The target is the dinitrogenase iron-molybdenum cofactor biosynthesis protein from an Acidobacteriota bacterium.

Target sequence: MIVDGKCPVAEGWAVTVVVAKEDKKEEKCIMKVAVSTLGKTMEDKIDPRFGRAQGFVFYDTESGDSEYTGNGENIALAQGAGTQTAQFIADKGVEMVISGHFGPKAAQVLQTAGIQMKEAEPAWTVKEAIEQLVKG

Starting minibinder, 88 residues: SRARELIRLLRRLLRAMEELNRRLERGEIEREEFRRRARRYLREAEEIVEEAAEVLAESEDGDEDGDIIEELSDDIEDEIYYARYLLQ

Computed backbone of the complex, before any changes:
């Protein structure tokens, strides 16, 4: 059973304590990532906005699968798109979100949910952002 | 009230900026006209954000109007950042 994060370290307890200190980062695998996008696919450009992004690609690092969800309901809000989009992302159970800019209220919600925020270069595609910030 | 008037101004600004950005995306406005209008909105945003900071400094935690001002400011930041991206 996996009990201490996303990736188990399955060696002897007493011997690996000192060595495991160097390997703790490997136990915190990023399994699901959201990336804001102006399109719908891995080959489309990122959306530089977070709260009012057109939509998000959700990428699973284990399977390599991706899925798109639009953000139209949050874009239509009179105010609070940043906080509502952050809550929507948190409800999807992602460990990292990639966008061009995070407003302070959105960032606060994401941080409280334990979600890492990464800022991509505006010219990157979704695939490039994942390669640079998750895999690279 | 000062807070309520600020909320109305922020909402109006947000809608205006969203529409301007949408028009450029759709090719409904020339790039130089967009640039001119966007710069005007950015100057207006700076003035309103300065007043918003004053109102927020005076507000108590959990103040509904203060929360709305913070949310609108966050939303406006997104559209400002997007406008700058579109101008590149």
């Amino acid at each position: 059973m996996i009990v201490d994060g996303k990736c188990p370290v399955a060696e002897g307890w007493a011997v690996t304590v000192v060595v495991a200190k160097e390997d703790k980062k490997e136990e915190k695998c990023i399994m699901k990532v959201a990336v804001s996008t102006l399109g719908k696919t891995m080959e489309d450009k990122i959306d530089p906005r977070f709260g009012r992004a057109q939509g998000f690609v959700f990428y699973d690092t284990e399977s390599g699968d991706s899925e798109y969800t639009g953000n139209g309901e949050n874009i239509a809000l009179a105010q609070g798109a940043g906080t509502q989009t952050a809550q929507f992302i948190a409800d999807k159970g992602v460990e990292m979100v990639i966008s061009g800019h995070f407003g302070p209220k959105a960032a606060q919600v994401l941080q409280t949910a334990g979600i890492q925020m990464k800022e991509a270069e505006p010219a990157w595609t979704v695939k490039e952002a994942i390669e640079q910030l998750v895999k690279g | 009230s000062r807070a309520r008037e600020l909320i109305r101004l922020l909402r109006r600004l947000l809608r205006a900026m969203e529409e301007l950005n949408r028009r450029l995306e759709r090719g409904e406005i020339e790039r130089e006209e967009f640039r001119r209008r966007a710069r005007r909105y950015l100057r207006e945003a700076e003035e309103i954000v300065e007043e918003a900071a004053e109102v927020l400094a005076e507000s108590e935690d959990g103040d509904e109007d203060g929360d709305i001002i913070e949310e609108l400011s966050d939303d406006i930041e997104d559209e400002i950042y997007y406008a700058r991206y579109l101008l590149q």

All structures and binding changes described here are computed predictions, and none has been checked by measurement.

The first design tries E71N on the starting sequence, which serves as the initial reference; predicted binding drops. On binder helix 3, E71 lies against target loop residues Q79 and G80. Asparagine is shorter and uncharged, so it may fall short of that loop, but the variant cannot be placed reliably enough to tell. E71 stays.

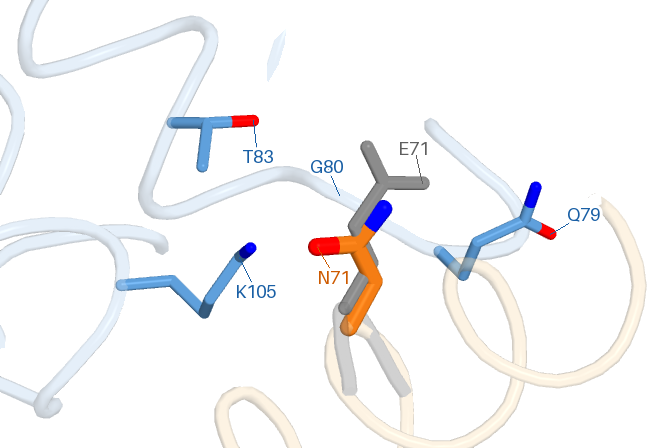
Close-up of E71N, with the old side chain in gray, the new one in orange, and target residues Q79, G80, T83 and K105 in blue. Throughout, dashed lines are the polar contacts of just the one model drawn; a bond that most other predictions lack is treated as absent in the text.

The D74Y variant seems, in the model, to bind far less strongly than the reference. D74, also on binder helix 3, rests against target G103 and K105 and hydrogen-bonds to the K105 backbone. The tyrosine design has no dependable binding geometry. Added bulk and the loss of a negative charge beside a lysine are both plausible causes.

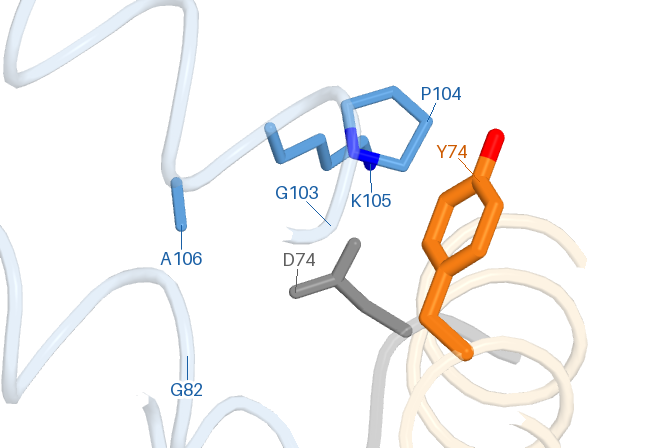
D74Y with target residues G82, G103, P104, K105 and A106.

When Y81W is modeled, the complex is stabilized. On binder helix 3, tryptophan meets the same target residues as tyrosine, P48, G100 and H101, without the hydrogen bond to the G100 backbone. Its larger ring may cover this patch more fully. Elsewhere, binder E25 gains a salt bridge to target R49, while binder D74 loses touch with target G103 and binder D78 gives up its hydrogen bonds to the backbone of target G51 and R52. This design becomes the reference.

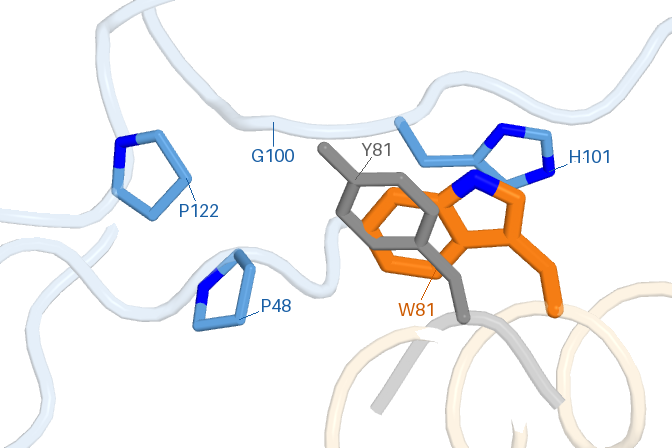
Y81W with target residues P48, G100, H101 and P122.

The mutation modeled next is Y82F, and it appears to impair binding. Either ring, projecting from binder helix 3, lies against target P48 and R49. Binder D74, D75 and D78 pick up contacts, but the neighboring W81 comes away from target P48. Removing the hydroxyl may change how the adjacent aromatics sit, although no hydrogen bond from it is seen. Y82 is retained.

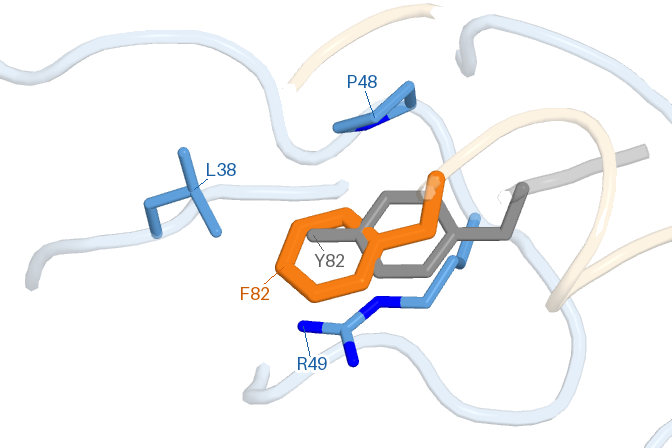
Y82F beside target L38, P48 and R49.

D75A against the target: strongly unfavorable, by prediction. From binder helix 3, D75 forms a salt bridge with target R52, touches Q79 and hydrogen-bonds to the backbone of G80 and A81. Alanine's methyl group can supply none of the polar interactions, which probably explains the large loss. How the variant would dock is unresolved, and it is set aside.

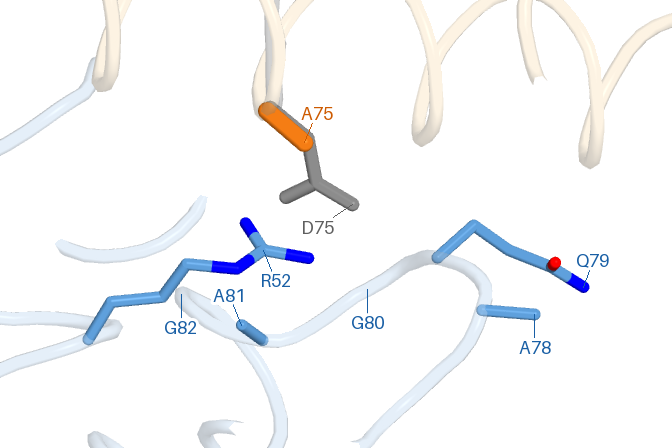
D75A laid onto the earlier design's pose, with target R52 and A78 through G82.

The E79W variant shows reduced predicted binding. In the reference, E79 on binder helix 3 only grazes target R52, and the tryptophan design yields no trustworthy placement. So faint a contact explains little, though a bulky neutral ring may suit this arginine-rich surface less well than an acid does.

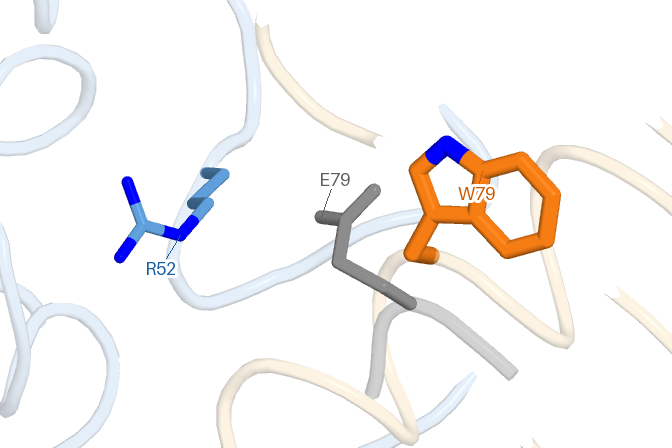
E79W beside target R52.

The next design tries E77H; binding falls, according to the model. E77 on binder helix 3 hydrogen-bonds to target H101 in the starting complex but has no persistent partner in the current reference. With the histidine variant's position also uncertain, the contacts do not account for the loss.

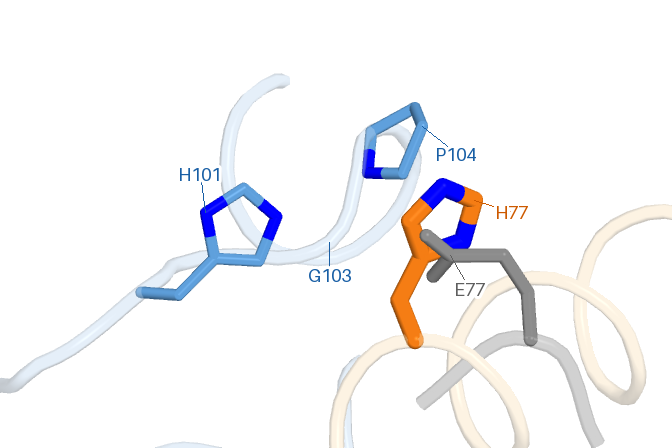
E77H with target residues H101, G103 and P104.

It seems from the prediction that the D74E variant binds more strongly than the reference. Binder D74 at this stage touches only target K105. Glutamate lies along target G103, P104 and K105 and hydrogen-bonds to the backbone of K105 and A106. The extra methylene probably brings the carboxylate within reach of the exposed amide groups at the start of this target helix, a natural site for a negative charge. D74E is carried forward with Y81W.

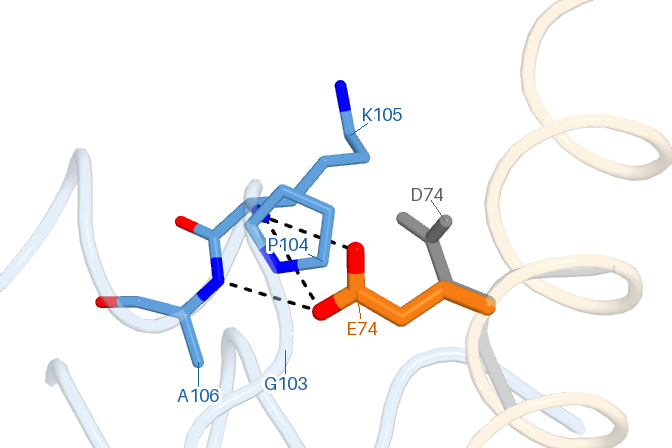
D74E with target residues G103, P104, K105 and A106.

When R39D is modeled, the stability of the complex is essentially unaffected. Position 39 is on binder helix 2, where neither arginine nor aspartate keeps contact with the target. Distance from the interface likely explains why even a charge reversal matters so little. The mutation is not adopted.

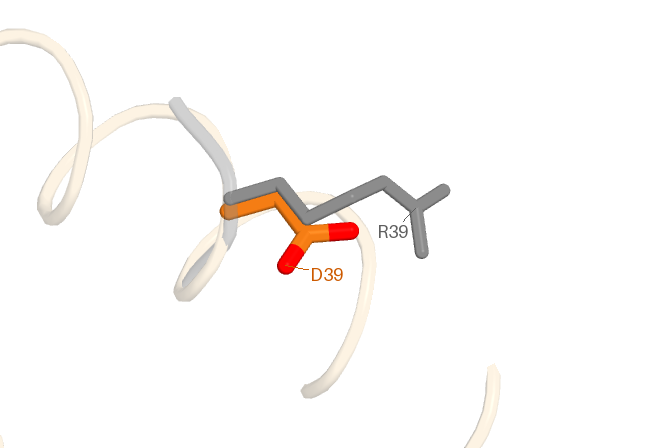
R39D, with no target residue near enough to be drawn.

Modeled in this case is E77N, which appears to impair binding severely. Binder E77 again has no lasting target contact, and the variant's binding mode is unclear, so no specific interaction explains the result. Both replacements at this position remove a negative charge, which suggests a longer-range electrostatic role. Asparagine's poor helix propensity may add to the cost.

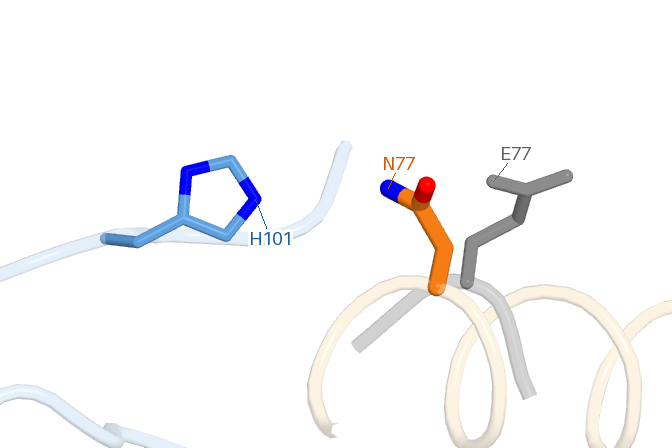
E77N beside target H101.

For D78P, the computed effect on binding is unfavorable. D78 on binder helix 3 hydrogen-bonds to target H101, whereas proline simply rests against H101 and R49. Binder D75 loses its salt bridge to target R52 and its contact with Q79. Binder E25 gains contact with target L38, but like charges also approach: binder R22 nears target R49, and binder E25 nears target D47. Proline lacks a backbone amide hydrogen and may distort the helix enough to cause these shifts.

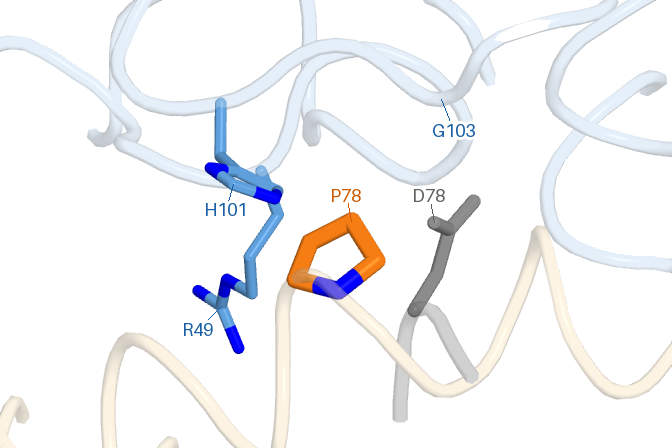
D78P with target residues R49, H101 and G103.

The E18L variant shows improved binding in the model. On binder helix 1, a salt bridge to target R52 gives way to leucine packing against the same residue. An exposed ion pair often earns little after the cost of shedding water, so nonpolar cover for the arginine may be worth more. Binder E71 also gains a hydrogen bond to target Q79, while binder I68 and D75 lose their packing against target Q79 and R52, respectively. The reference is now E18L/D74E/Y81W.

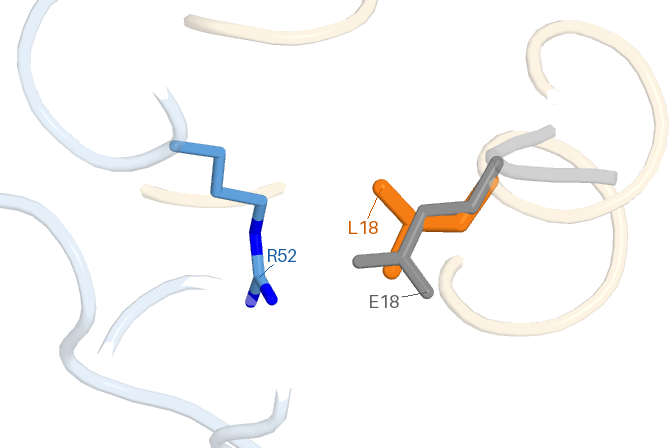
E18L beside target R52.

Y82D is tried next; predicted binding drops sharply. Binder Y82 spans target P48 and R49, but aspartate reaches only R49, and binder D78 loses its hydrogen bond to target H101. No salt bridge appears despite the nearby arginine. The position seems to need a broad surface against the proline more than it needs a complementary charge.

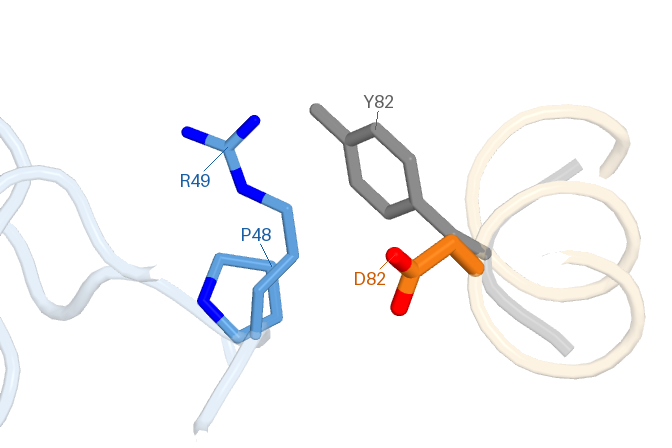
Y82D with target residues P48 and R49.

The L18D variant seems to bind far more weakly than the reference, as computed. Binder D18 trades leucine's packing against target R52 for a salt bridge, and the hydrogen bond from binder E71 to target Q79 disappears. Both acids examined at position 18 pair with the arginine and both fare worse than leucine, supporting the inference that nonpolar contact is more useful here. L18 stays.

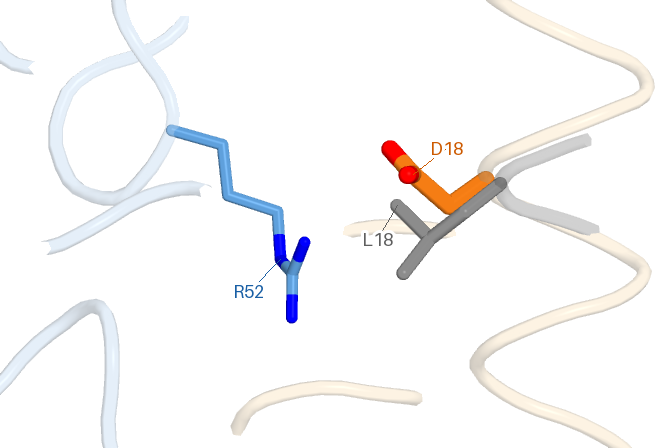
L18D beside target R52.

With L13V modeled, the complex becomes more stable. Neither side chain at this position on binder helix 1 makes sustained contact with the target, but binder E79 gains a salt bridge to target R52. The benefit is presumably indirect, perhaps because the smaller residue lets the binder's helices settle differently. L13V joins the reference.

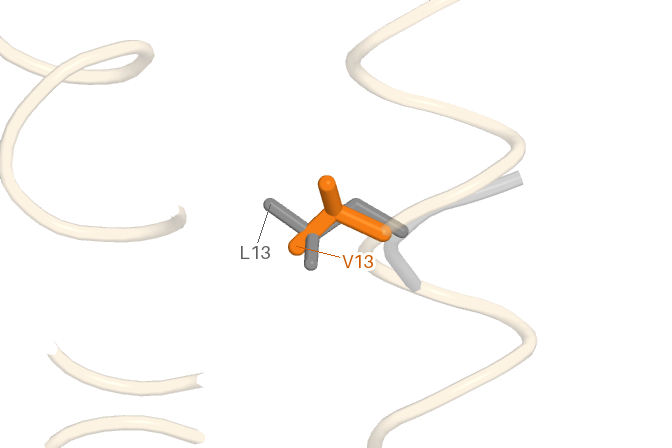
L13V, with no target residue close enough to show.

The design modeled here carries Y85H, and it appears to leave binding about the same. On binder helix 3, histidine keeps tyrosine's contacts with target P48 and P122, suggesting that a smaller ring can serve against these prolines. Binder D75 loses its hydrogen bond to the target A81 backbone without an evident net cost. The reference keeps Y85.

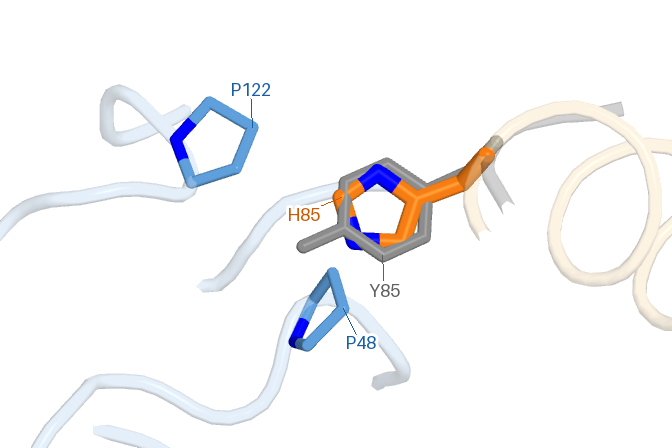
Y85H with target residues P48 and P122.

L18I against the target: predicted to be unfavorable. Binder I18 leans on target R52 as leucine does, and nothing else changes among the contacts, so they leave the loss unexplained. Isoleucine branches closer to the backbone and may fit the helix or the arginine less comfortably.

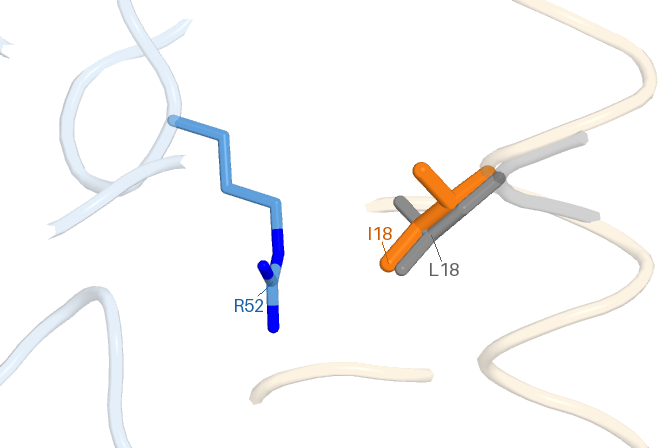
L18I beside target R52.

The D75E variant shows greatly reduced computed binding. Binder E75 keeps the salt bridge to target R52, the Q79 contact and the backbone hydrogen bonds to G80 and A81, and adds packing against G80. Binder R11 even gains a hydrogen bond to target Q79. However, binder E71 leaves target G80, and binder E74 loses both its contact with target G103 and its hydrogen bond to the A106 backbone. The longer acid may hold its own partners only by displacing its neighbors.

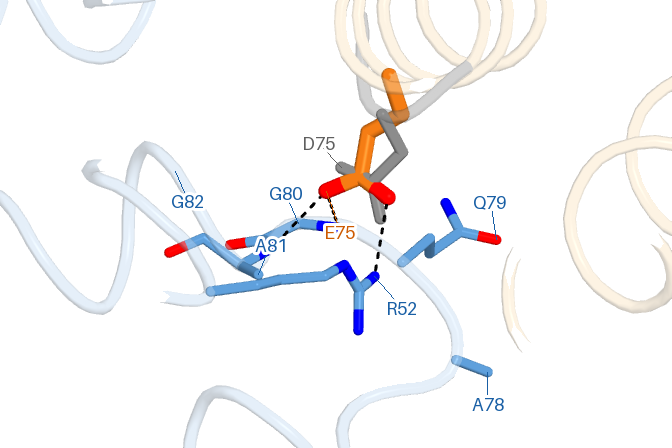
D75E with target R52 and A78 through G82.

This design tries Y82L; binding declines, per the model. Leucine still touches target P48 and R49, and binder E71, D75 and D78 gain some packing. Against that, binder E25 loses its salt bridge to target R49, binder D78 its hydrogen bond to target H101, and binder W81 its contact with target P48. The same W81 contact is lost with Y82F, so tyrosine may help seat its neighbor. Y82 is kept.

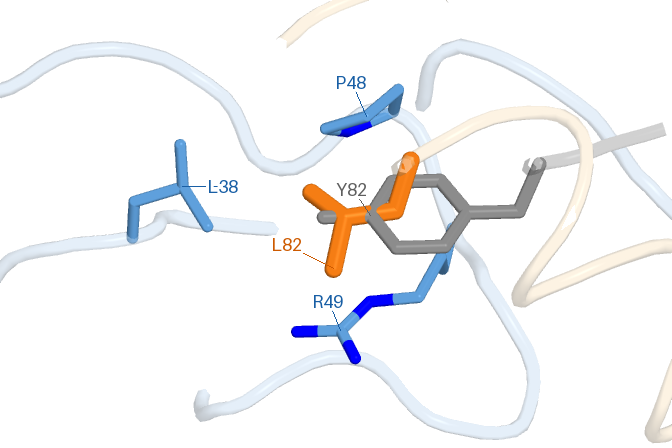
Y82L with target residues L38, P48 and R49.

The best design overall is L13V/E18L/D74E/Y81W. It is predicted to bind far better than the starting design, and its interface is modeled with confidence.

Final sequence: SRARELIRLLRRVLRAMLELNRRLERGEIEREEFRRRARRYLREAEEIVEEAAEVLAESEDGDEDGDIIEELSEDIEDEIWYARYLLQ

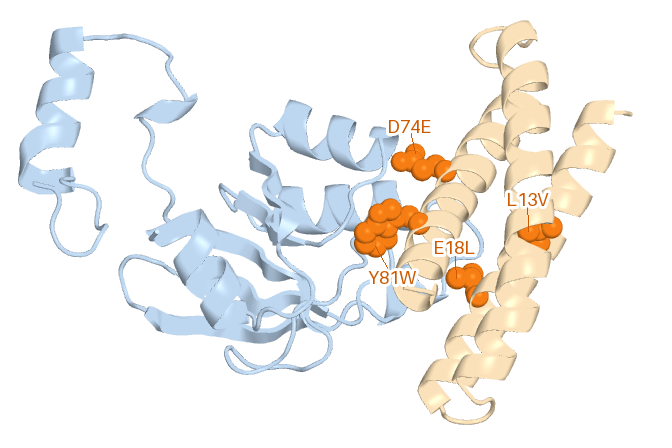
The whole final complex, with the target in pale blue, the binder in pale orange, and side chains that differ from the start as orange spheres.

The predictions favor a binder whose helix 3 presents an acidic stretch followed by an aromatic one. The acids need the appropriate length as well as charge: glutamate at 74 to reach the backbone of target K105 and A106, and aspartate at 75 to engage target R52 and the backbone of G80 and A81. Around them, binder E71 meets target Q79 and G80, binder D78 bonds to target H101, and binder E79 pairs with target R52. Binder E77 is worth keeping despite having no fixed partner. Binder E25, E70 and L72 contact target R49, K105 and Q79, respectively, but are untested by mutation.

Around target P48, the models prefer rings on the binder: tryptophan at 81, tyrosine at 82, and either tyrosine or histidine at 85. On binder helix 1, they favor leucine at 18 against target R52, ahead of either acid or isoleucine, and valine over leucine at 13, off the contact surface. They disfavor removing the helix 3 acids tested, lengthening D75, placing proline at 78, and replacing Y82 with phenylalanine, leucine or, above all, aspartate.